The target was a DUF1971 domain-containing protein from Pseudovibrio japonicus.

Target sequence: MPLLDLKLPDGVVKYSTTKEFSEGSFPKALERDHSTKPGVWGVLCVTSGSVVFHDVKLNETREIQTGEKQVILPETLHSARASKDARFFVEFYSANQEQPKGAAEEGA

Starting nanobody, numbered sequentially along the chain: QVQLVESGGGLVQAGGSLRLSCAASGFTLGRHPTYWYRQAPGKEREWVAAIIWPWDIIEYADSVKGRFTISRDNAKNTVYLQMNSLKPEDTAVYYCYVVSLKEYWGQGTQVTVSA

Backbone model:
Amino acid sequence: MPLLDLKLPDGVVKYSTTKEFSEGSFPKALERDHSTKPGVWGVLCVTSGSVVFHDVKLNETREIQTGEKQVILPETLHSARASKDARFFVEFYSANQEQPKGAAEEGA
Amino acid sequence: QVQLVESGGGLVQAGGSLRLSCAASGFTLGRHPTYWYRQAPGKEREWVAAIIWPWDIIEYADSVKGRFTISRDNAKNTVYLQMNSLKPEDTAVYYCYVVSLKEYWGQGTQVTVSA
Repeated sequence: MPLLDLKLPDGVVKYSTTKEFSEGSFPKALERDHSTKPGVWGVLCVTSGSVVFHDVKLNETREIQTGEKQVILPETLHSARASKDARFFVEFYSANQEQPKGAAEEGA
Repeated sequence: QVQLVESGGGLVQAGGSLRLSCAASGFTLGRHPTYWYRQAPGKEREWVAAIIWPWDIIEYADSVKGRFTISRDNAKNTVYLQMNSLKPEDTAVYYCYVVSLKEYWGQGTQVTVSA
């Protein structure tokens, strides 16, 4: 329930993504607890099958269906277990801006 | 322009070691998932190792666990593959593969392990 309510904060932008994983091609380490670095949000995107996502600190679990997304908080331990037919990828977001703000630039 | 350049391949006897490098230009490698793949003649390209920041996940294919070590030097914007206890079955072209907002492949470096 709290997992579904998680949202990306204002001011973060996508800067990277994983390759698309399937159960036969993703690191098994994703099934154990792992975390992102400070200031890095994730968005788990399921494109086929389903993924069971668990956040350790919140002690919450959600099964994410095809076409759904799950926000991953920075620094929190989490794990993912994919169905045999699952395909998914993770987008990474941070406060780094790739574009200048309006006409003003930082120093340049 | 984004470029990935592998180096460090060569001919080595079975039981020997090689260290491959993947140097990136045009973006900061250490913020992105980075993978090593290899392709032997007549075979499909296969995954070998991954280093995935920001998760700090390192993972290996079963066939290379305990023999290969992936690492990253952020100051040099380079990912390495230390290959120890090499076997003839490790003979392949090794590719660096990075996924950021786009997929990038290096040109590959040949590793040949003789009996």

All structures and binding effects described here were computed, not measured.

The first candidate combined T28K in CDR1 with W53E in CDR2, and it ranked better than the starting design. Binder W53 had rested against target K37, and the glutamate kept that contact while adding a salt bridge. Position 28 made no lasting contact with either side chain. Charge pairing was the likely benefit, although the mutations came together and the pose shifted, costing binder R31 its backbone hydrogen bond to target Y15. This candidate became the incumbent.

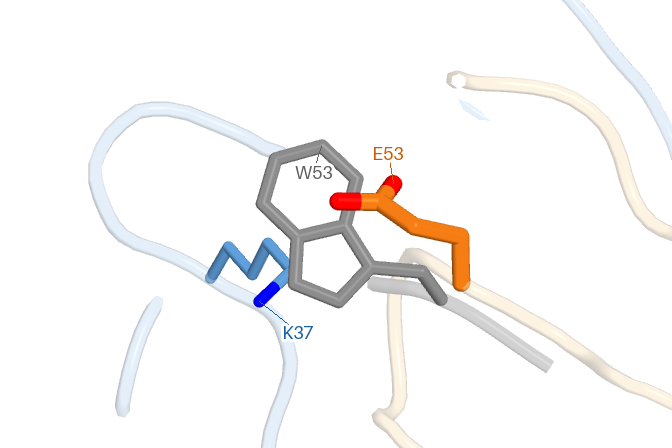
W53E beside target K37, with the old side chain in gray, the new one in orange and the target in blue. Dashes in these pictures mark polar contacts in a single prediction; the text counts only contacts that most of the models share.

Pairing E53S with L101F in CDR3 gave a predicted loss. Serine gave up the salt bridge to target K37, while phenylalanine lost the leucine's fit against target K14 and Y15. Either could have been responsible, and neither was kept.

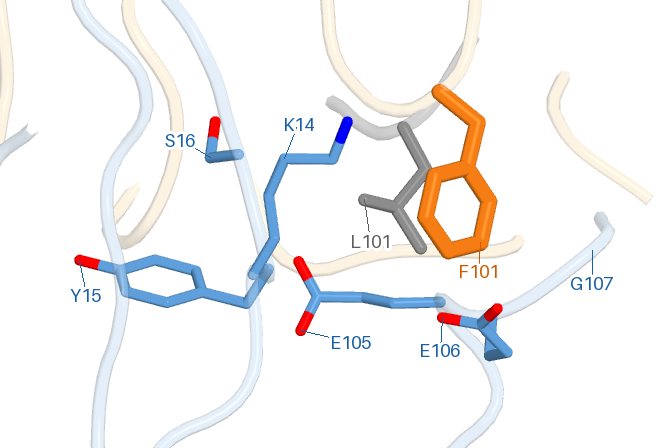
L101F with target K14, Y15, S16 and E105 to G107.

P33L, in CDR1, weakened the modelled interaction. The proline had lain against target T17 and T18, whereas leucine met T18 and F92. Binder H32, W55 and E59 all lost contacts, suggesting that the larger side chain displaced its surroundings.

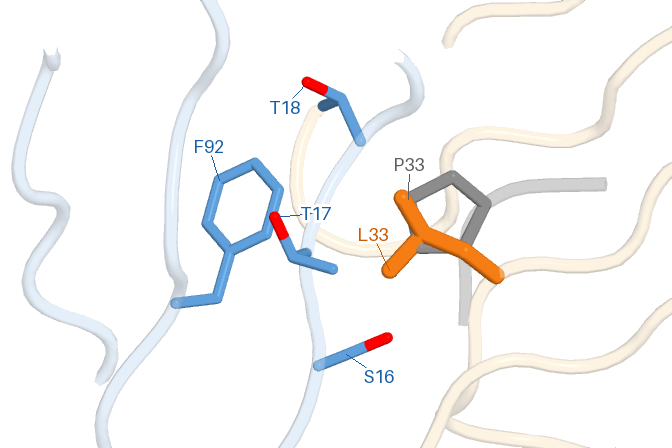
P33L with target S16, T17, T18 and F92.

The CDR3 mutation V99Y ranked worse. Tyrosine preserved the backbone hydrogen bond to target S16 and the contact with T17, but lost the valine's packing against T18 and K19. The ring was probably too large to sit close to this stretch.

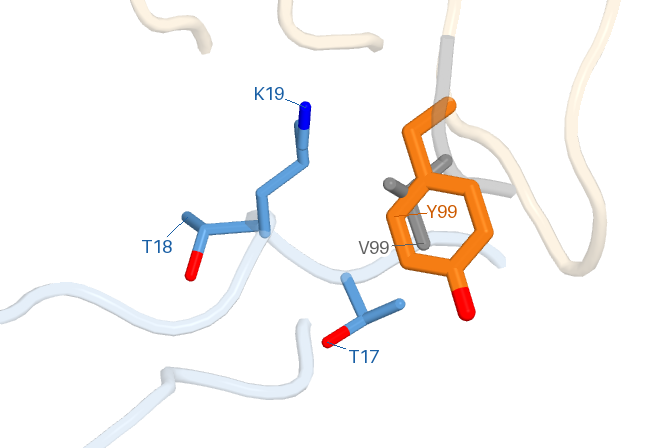
V99Y with target T17, T18 and K19.

V99T brought a predicted gain and was carried forward. Threonine has nearly the shape of valine, and it retained the bond to target S16 and the packing against T18 and K19. It also donated or accepted a new hydrogen bond at the T17 backbone, so the site appeared to reward a hydroxyl that added no bulk.

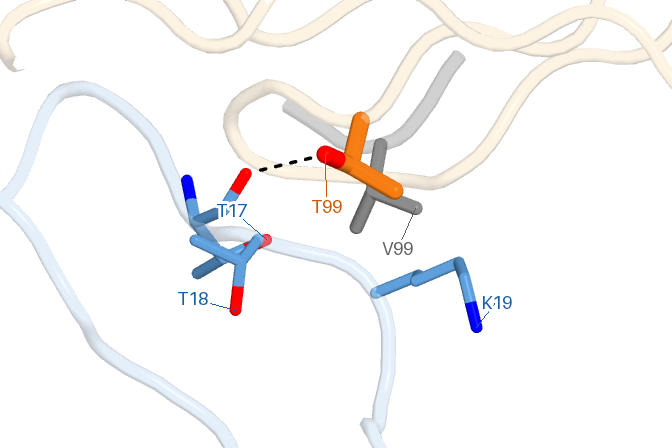
V99T with target T17, T18 and K19.

On its own, L101F made the nanobody less likely to bind, by the model. The ring touched target Y15 and Q99 but left K14, whose hydrocarbon stem may suit a leucine better. This mutation could therefore explain at least part of the earlier loss alongside E53S.

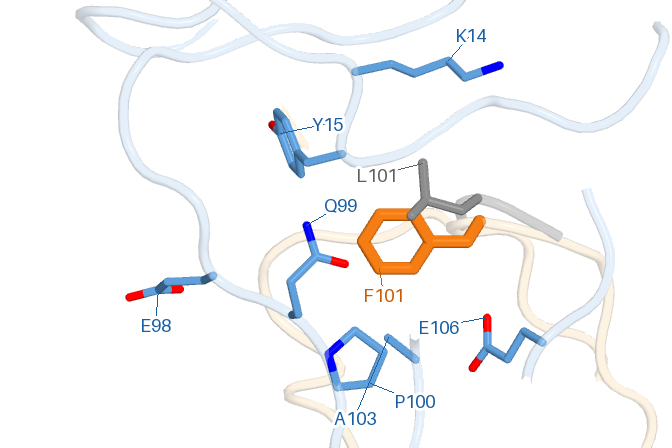
L101F with target K14, Y15, Q99 and nearby residues.

E59H, in CDR2, was predicted to be damaging. Glutamate had lain against target P27 and hydrogen-bonded to the backbone of A29, in a short helix. Histidine stayed by P27 but bonded to the F26 backbone instead, and binder W55 lost its hydrogen bond to target H78. The new bond seemed a poor substitute for the old ones.

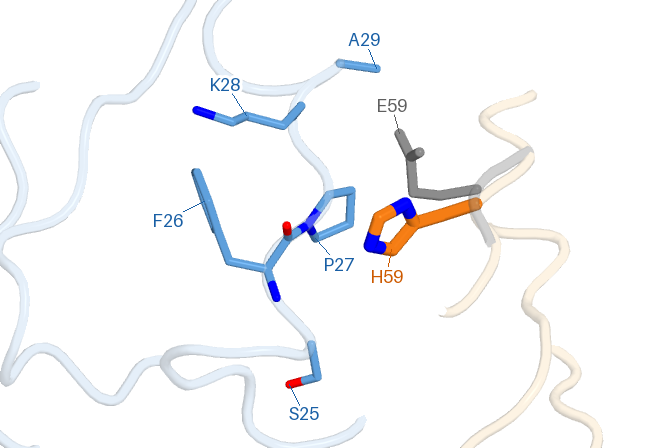
E59H with target S25 to A29.

With Y35D in CDR1, the modelled interaction grew weaker. Tyrosine had both lain along target K19 and hydrogen-bonded to its backbone. Aspartate offered a salt bridge to that lysine instead, while binder Y37, W47 and I52 lost their contacts with target K19, S25 and F21, respectively. A charge pair and a new contact between I52 and target P27 apparently could not make up for the ring.

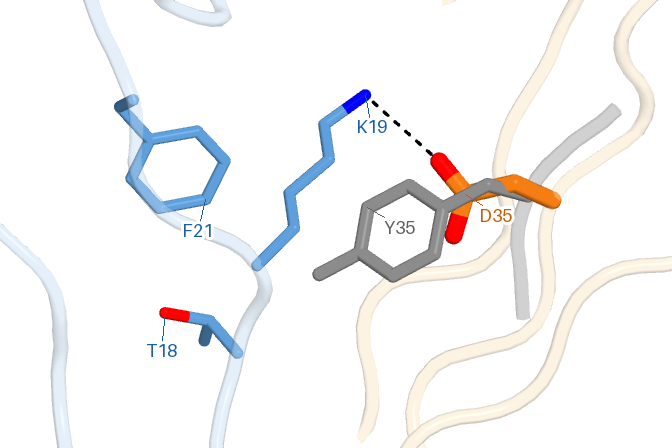
Y35D with target T18, K19 and F21.

Y97S, in CDR3, was predicted to be tolerated. A hydrogen bond to target K19 replaced the tyrosine's packing against it. Binder E103 and W105 also engaged the lysine as Y37 lost its bond there, so the changes may have cancelled out. Without a gain, the incumbent stayed.

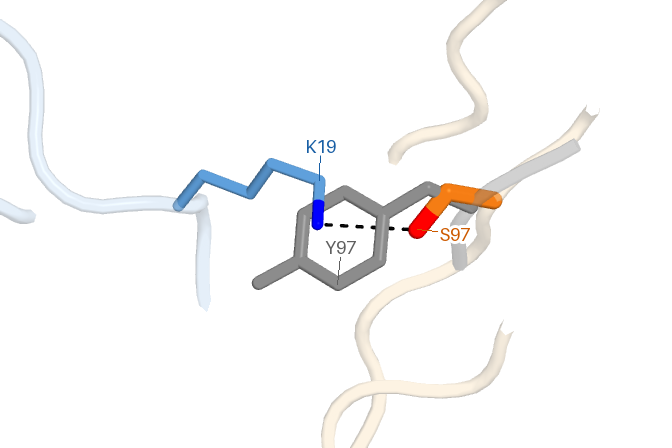
Y97S beside target K19.

P33A ranked better and gave a new incumbent. Alanine only grazed target S16 and T17, giving up the proline's closer contact with T17 and T18. Binder E53 gained packing against target K37, while P54 drew away from target T36 and V40. These contacts did not clearly explain the gain, though the opposite result with leucine suggested that a small residue suited the position.

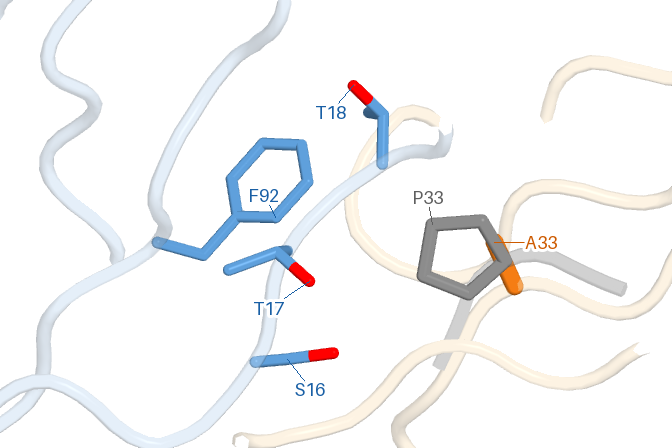
P33A with target S16, T17, T18 and F92.

Y35L produced a large predicted loss. Leucine hardly reached target K19 and had no hydroxyl to bond with its backbone. Binder W47, I52 and E59 lost contacts too. Since neither a charged nor an aliphatic residue had replaced it well, the tyrosine probably mattered for both its ring and its hydroxyl.

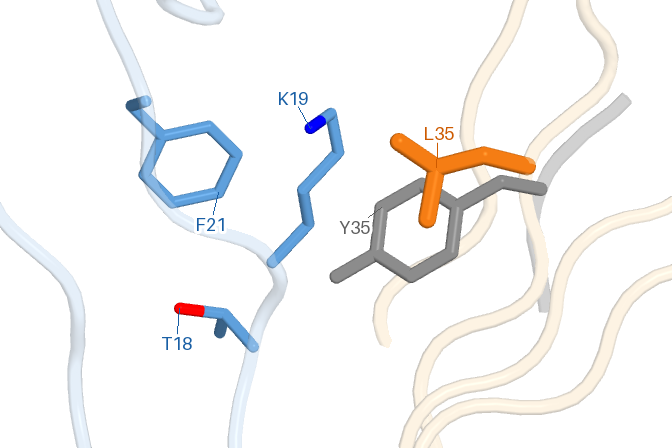
Y35L with target T18, K19 and F21.

The CDR2 mutation P54G ranked below the incumbent. The main-chain hydrogen bond with target K37 survived, but glycine had no side chain to set against target F92. Although binder I52 picked up that contact, D56 lost its salt bridge to K37, perhaps because the loop had become more flexible.

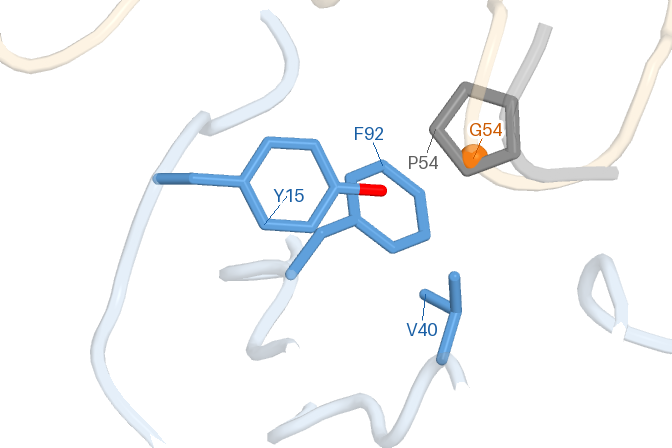
P54G with target Y15, V40 and F92.

Together, F27L in CDR1 and S100P in CDR3 left the ranking essentially unchanged, and were not retained. Position 27 went from brushing the target's tail to making no lasting contact. Proline maintained the backbone hydrogen bonding to target T17 and added a contact with target A103, suggesting that position 100 worked mainly through its main chain.

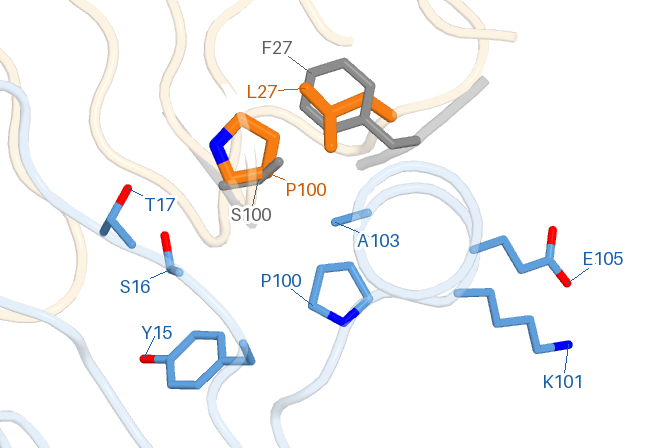
S100P and F27L with target Y15 to T17 and tail residues including P100, K101 and A103.

T99Q made the modelled interaction much weaker. Glutamine kept the backbone bond to target S16 but lost the threonine's bond to T17 and its contact with K19, and binder S100 lost a bond to T17 as well. Polarity alone was evidently insufficient: as with tyrosine, the longer side chain seemed to fit poorly.

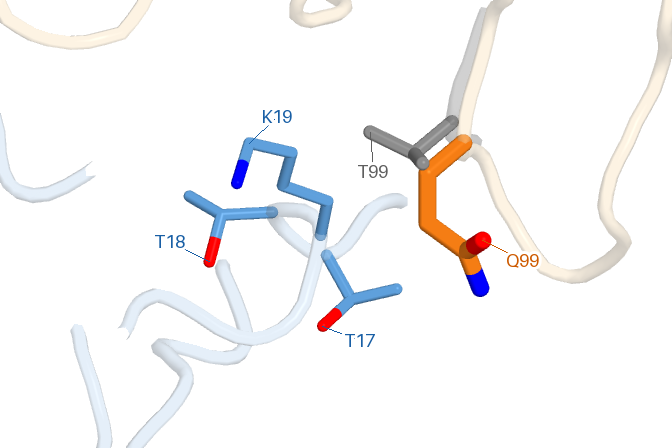
T99Q with target T17, T18 and K19.

A candidate carrying P54L and E59I ranked far worse. Leucine kept the proline's contacts and also reached target V40, but isoleucine could not reproduce the glutamate's hydrogen bonds to the backbone of target K28 and A29. Binder Y37 also let go of target K19. The missing bonds were a plausible cause, though crowding at position 54 could not be excluded.

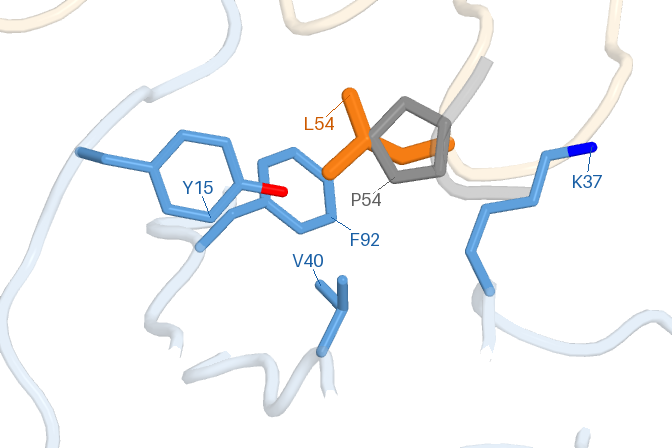
P54L with target Y15, K37, V40 and F92.

R31K in CDR1, combined with E53D, was neutral in the model and left the incumbent in place. Lysine stayed against target Y15 but dropped the arginine's contacts with S94 and E98. Aspartate lost the packing against target K37 yet preserved the salt bridge, consistent with charge being the useful feature at position 53.

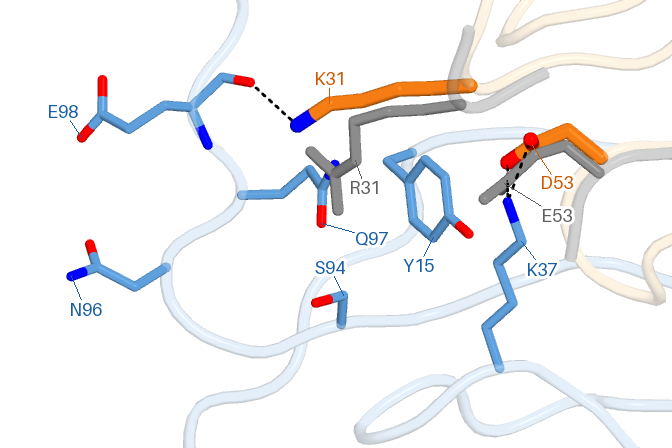
R31K and E53D with target Y15, K37, S94 and N96 to E98.

P54A was predicted to be tolerated, though it offered no gain and was not adopted. Alanine held both the main-chain bond with target K37 and the contact with F92, which binder I52 now shared. Given the glycine result, a small side chain appeared sufficient where having none was not.

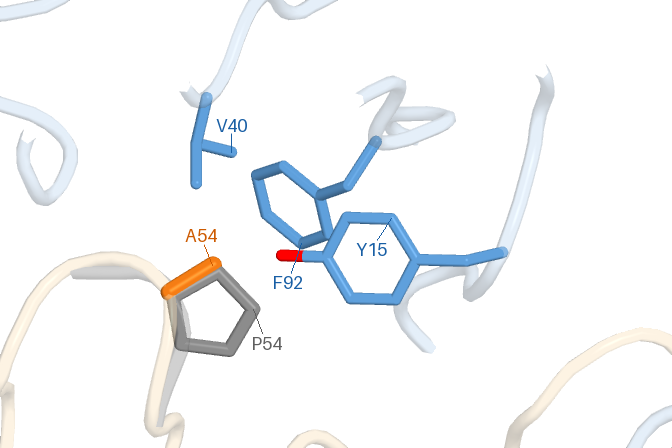
P54A with target Y15, V40 and F92.

Introducing G26D in CDR1 together with Y97E led to a predicted loss. Position 26 lost a faint contact with target K101. The new glutamate lay against target K19 without forming a salt bridge, which binder E103 made instead. Binder Y37 and W47 lost interactions with that lysine, and T99 lost its side-chain bond to target T17. Those disruptions may have mattered, but neither mutation could be singled out.

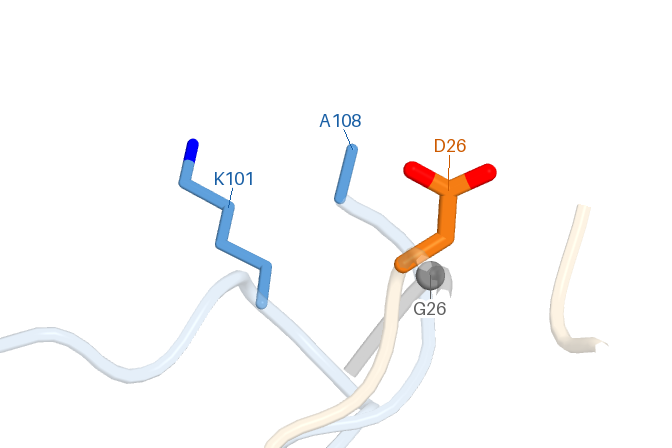
G26D with target K101 and A108.

With R31G and E53V, the nanobody was less likely to bind, by the model. Glycine removed the arginine's packing against target Y15 and E98 and its hydrogen bond to S94. Valine still touched target K37 but could not pair with its charge. Either loss could account for the result.

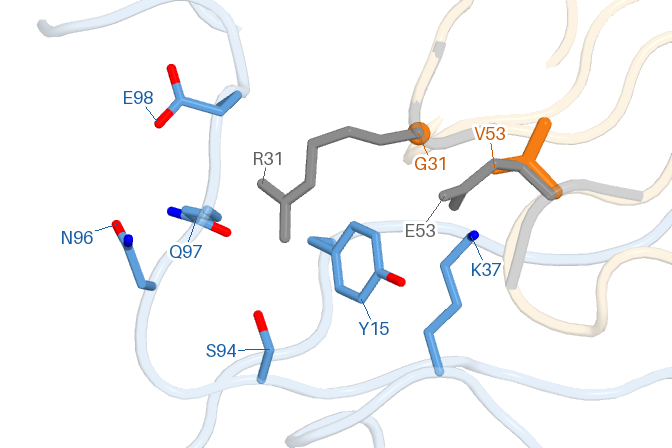
R31G and E53V with target Y15, K37, S94 and N96 to E98.

The best design overall carried T28K, P33A, W53E and V99T. It ranked far better than the start and had a confidently predicted interface.

Final sequence: QVQLVESGGGLVQAGGSLRLSCAASGFKLGRHATYWYRQAPGKEREWVAAIIEPWDIIEYADSVKGRFTISRDNAKNTVYLQMNSLKPEDTAVYYCYVTSLKEYWGQGTQVTVSA

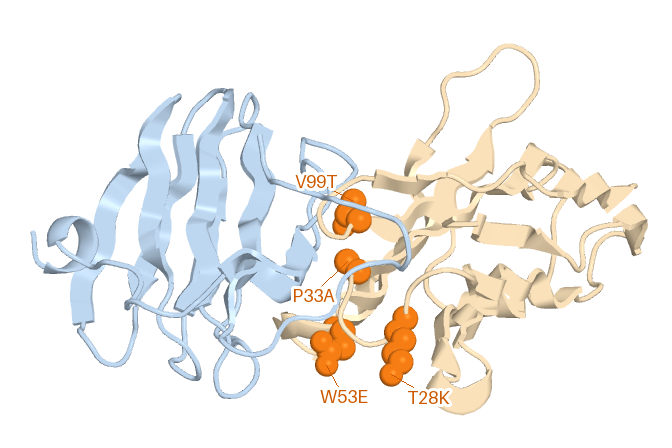
The final complex, with the target in pale blue, the binder in pale orange and the side chains that differ from the start as orange spheres.

The predictions favored a binder that followed target K14 to K19 closely with compact side chains: threonine at 99 to bond with the T17 backbone, a main chain at 100 able to do likewise, leucine at 101 and alanine at 33. Binder R31 and H32 covered target Y15. Target K19 was best met by tyrosine at 35, supported by Y37, W47 and the more replaceable Y97.

In CDR2, the model appeared to favor acidic residues facing target K37, with glutamate or aspartate at 53 beside D56, although position 53 was never changed alone. It preferred proline or alanine at 54 against target F92, and glutamate at 59 bonding to the backbone of target K28 and A29. Binder W55 lay among target T18, L30, H34, T36, V90 and F92 and bonded to H78, with binder I57 alongside; both looked central, but neither was mutated. The predictions argued against added bulk at 33, 99 or 101, glycine at 54, histidine at 59, and giving up the tyrosine at 35, even for a salt bridge.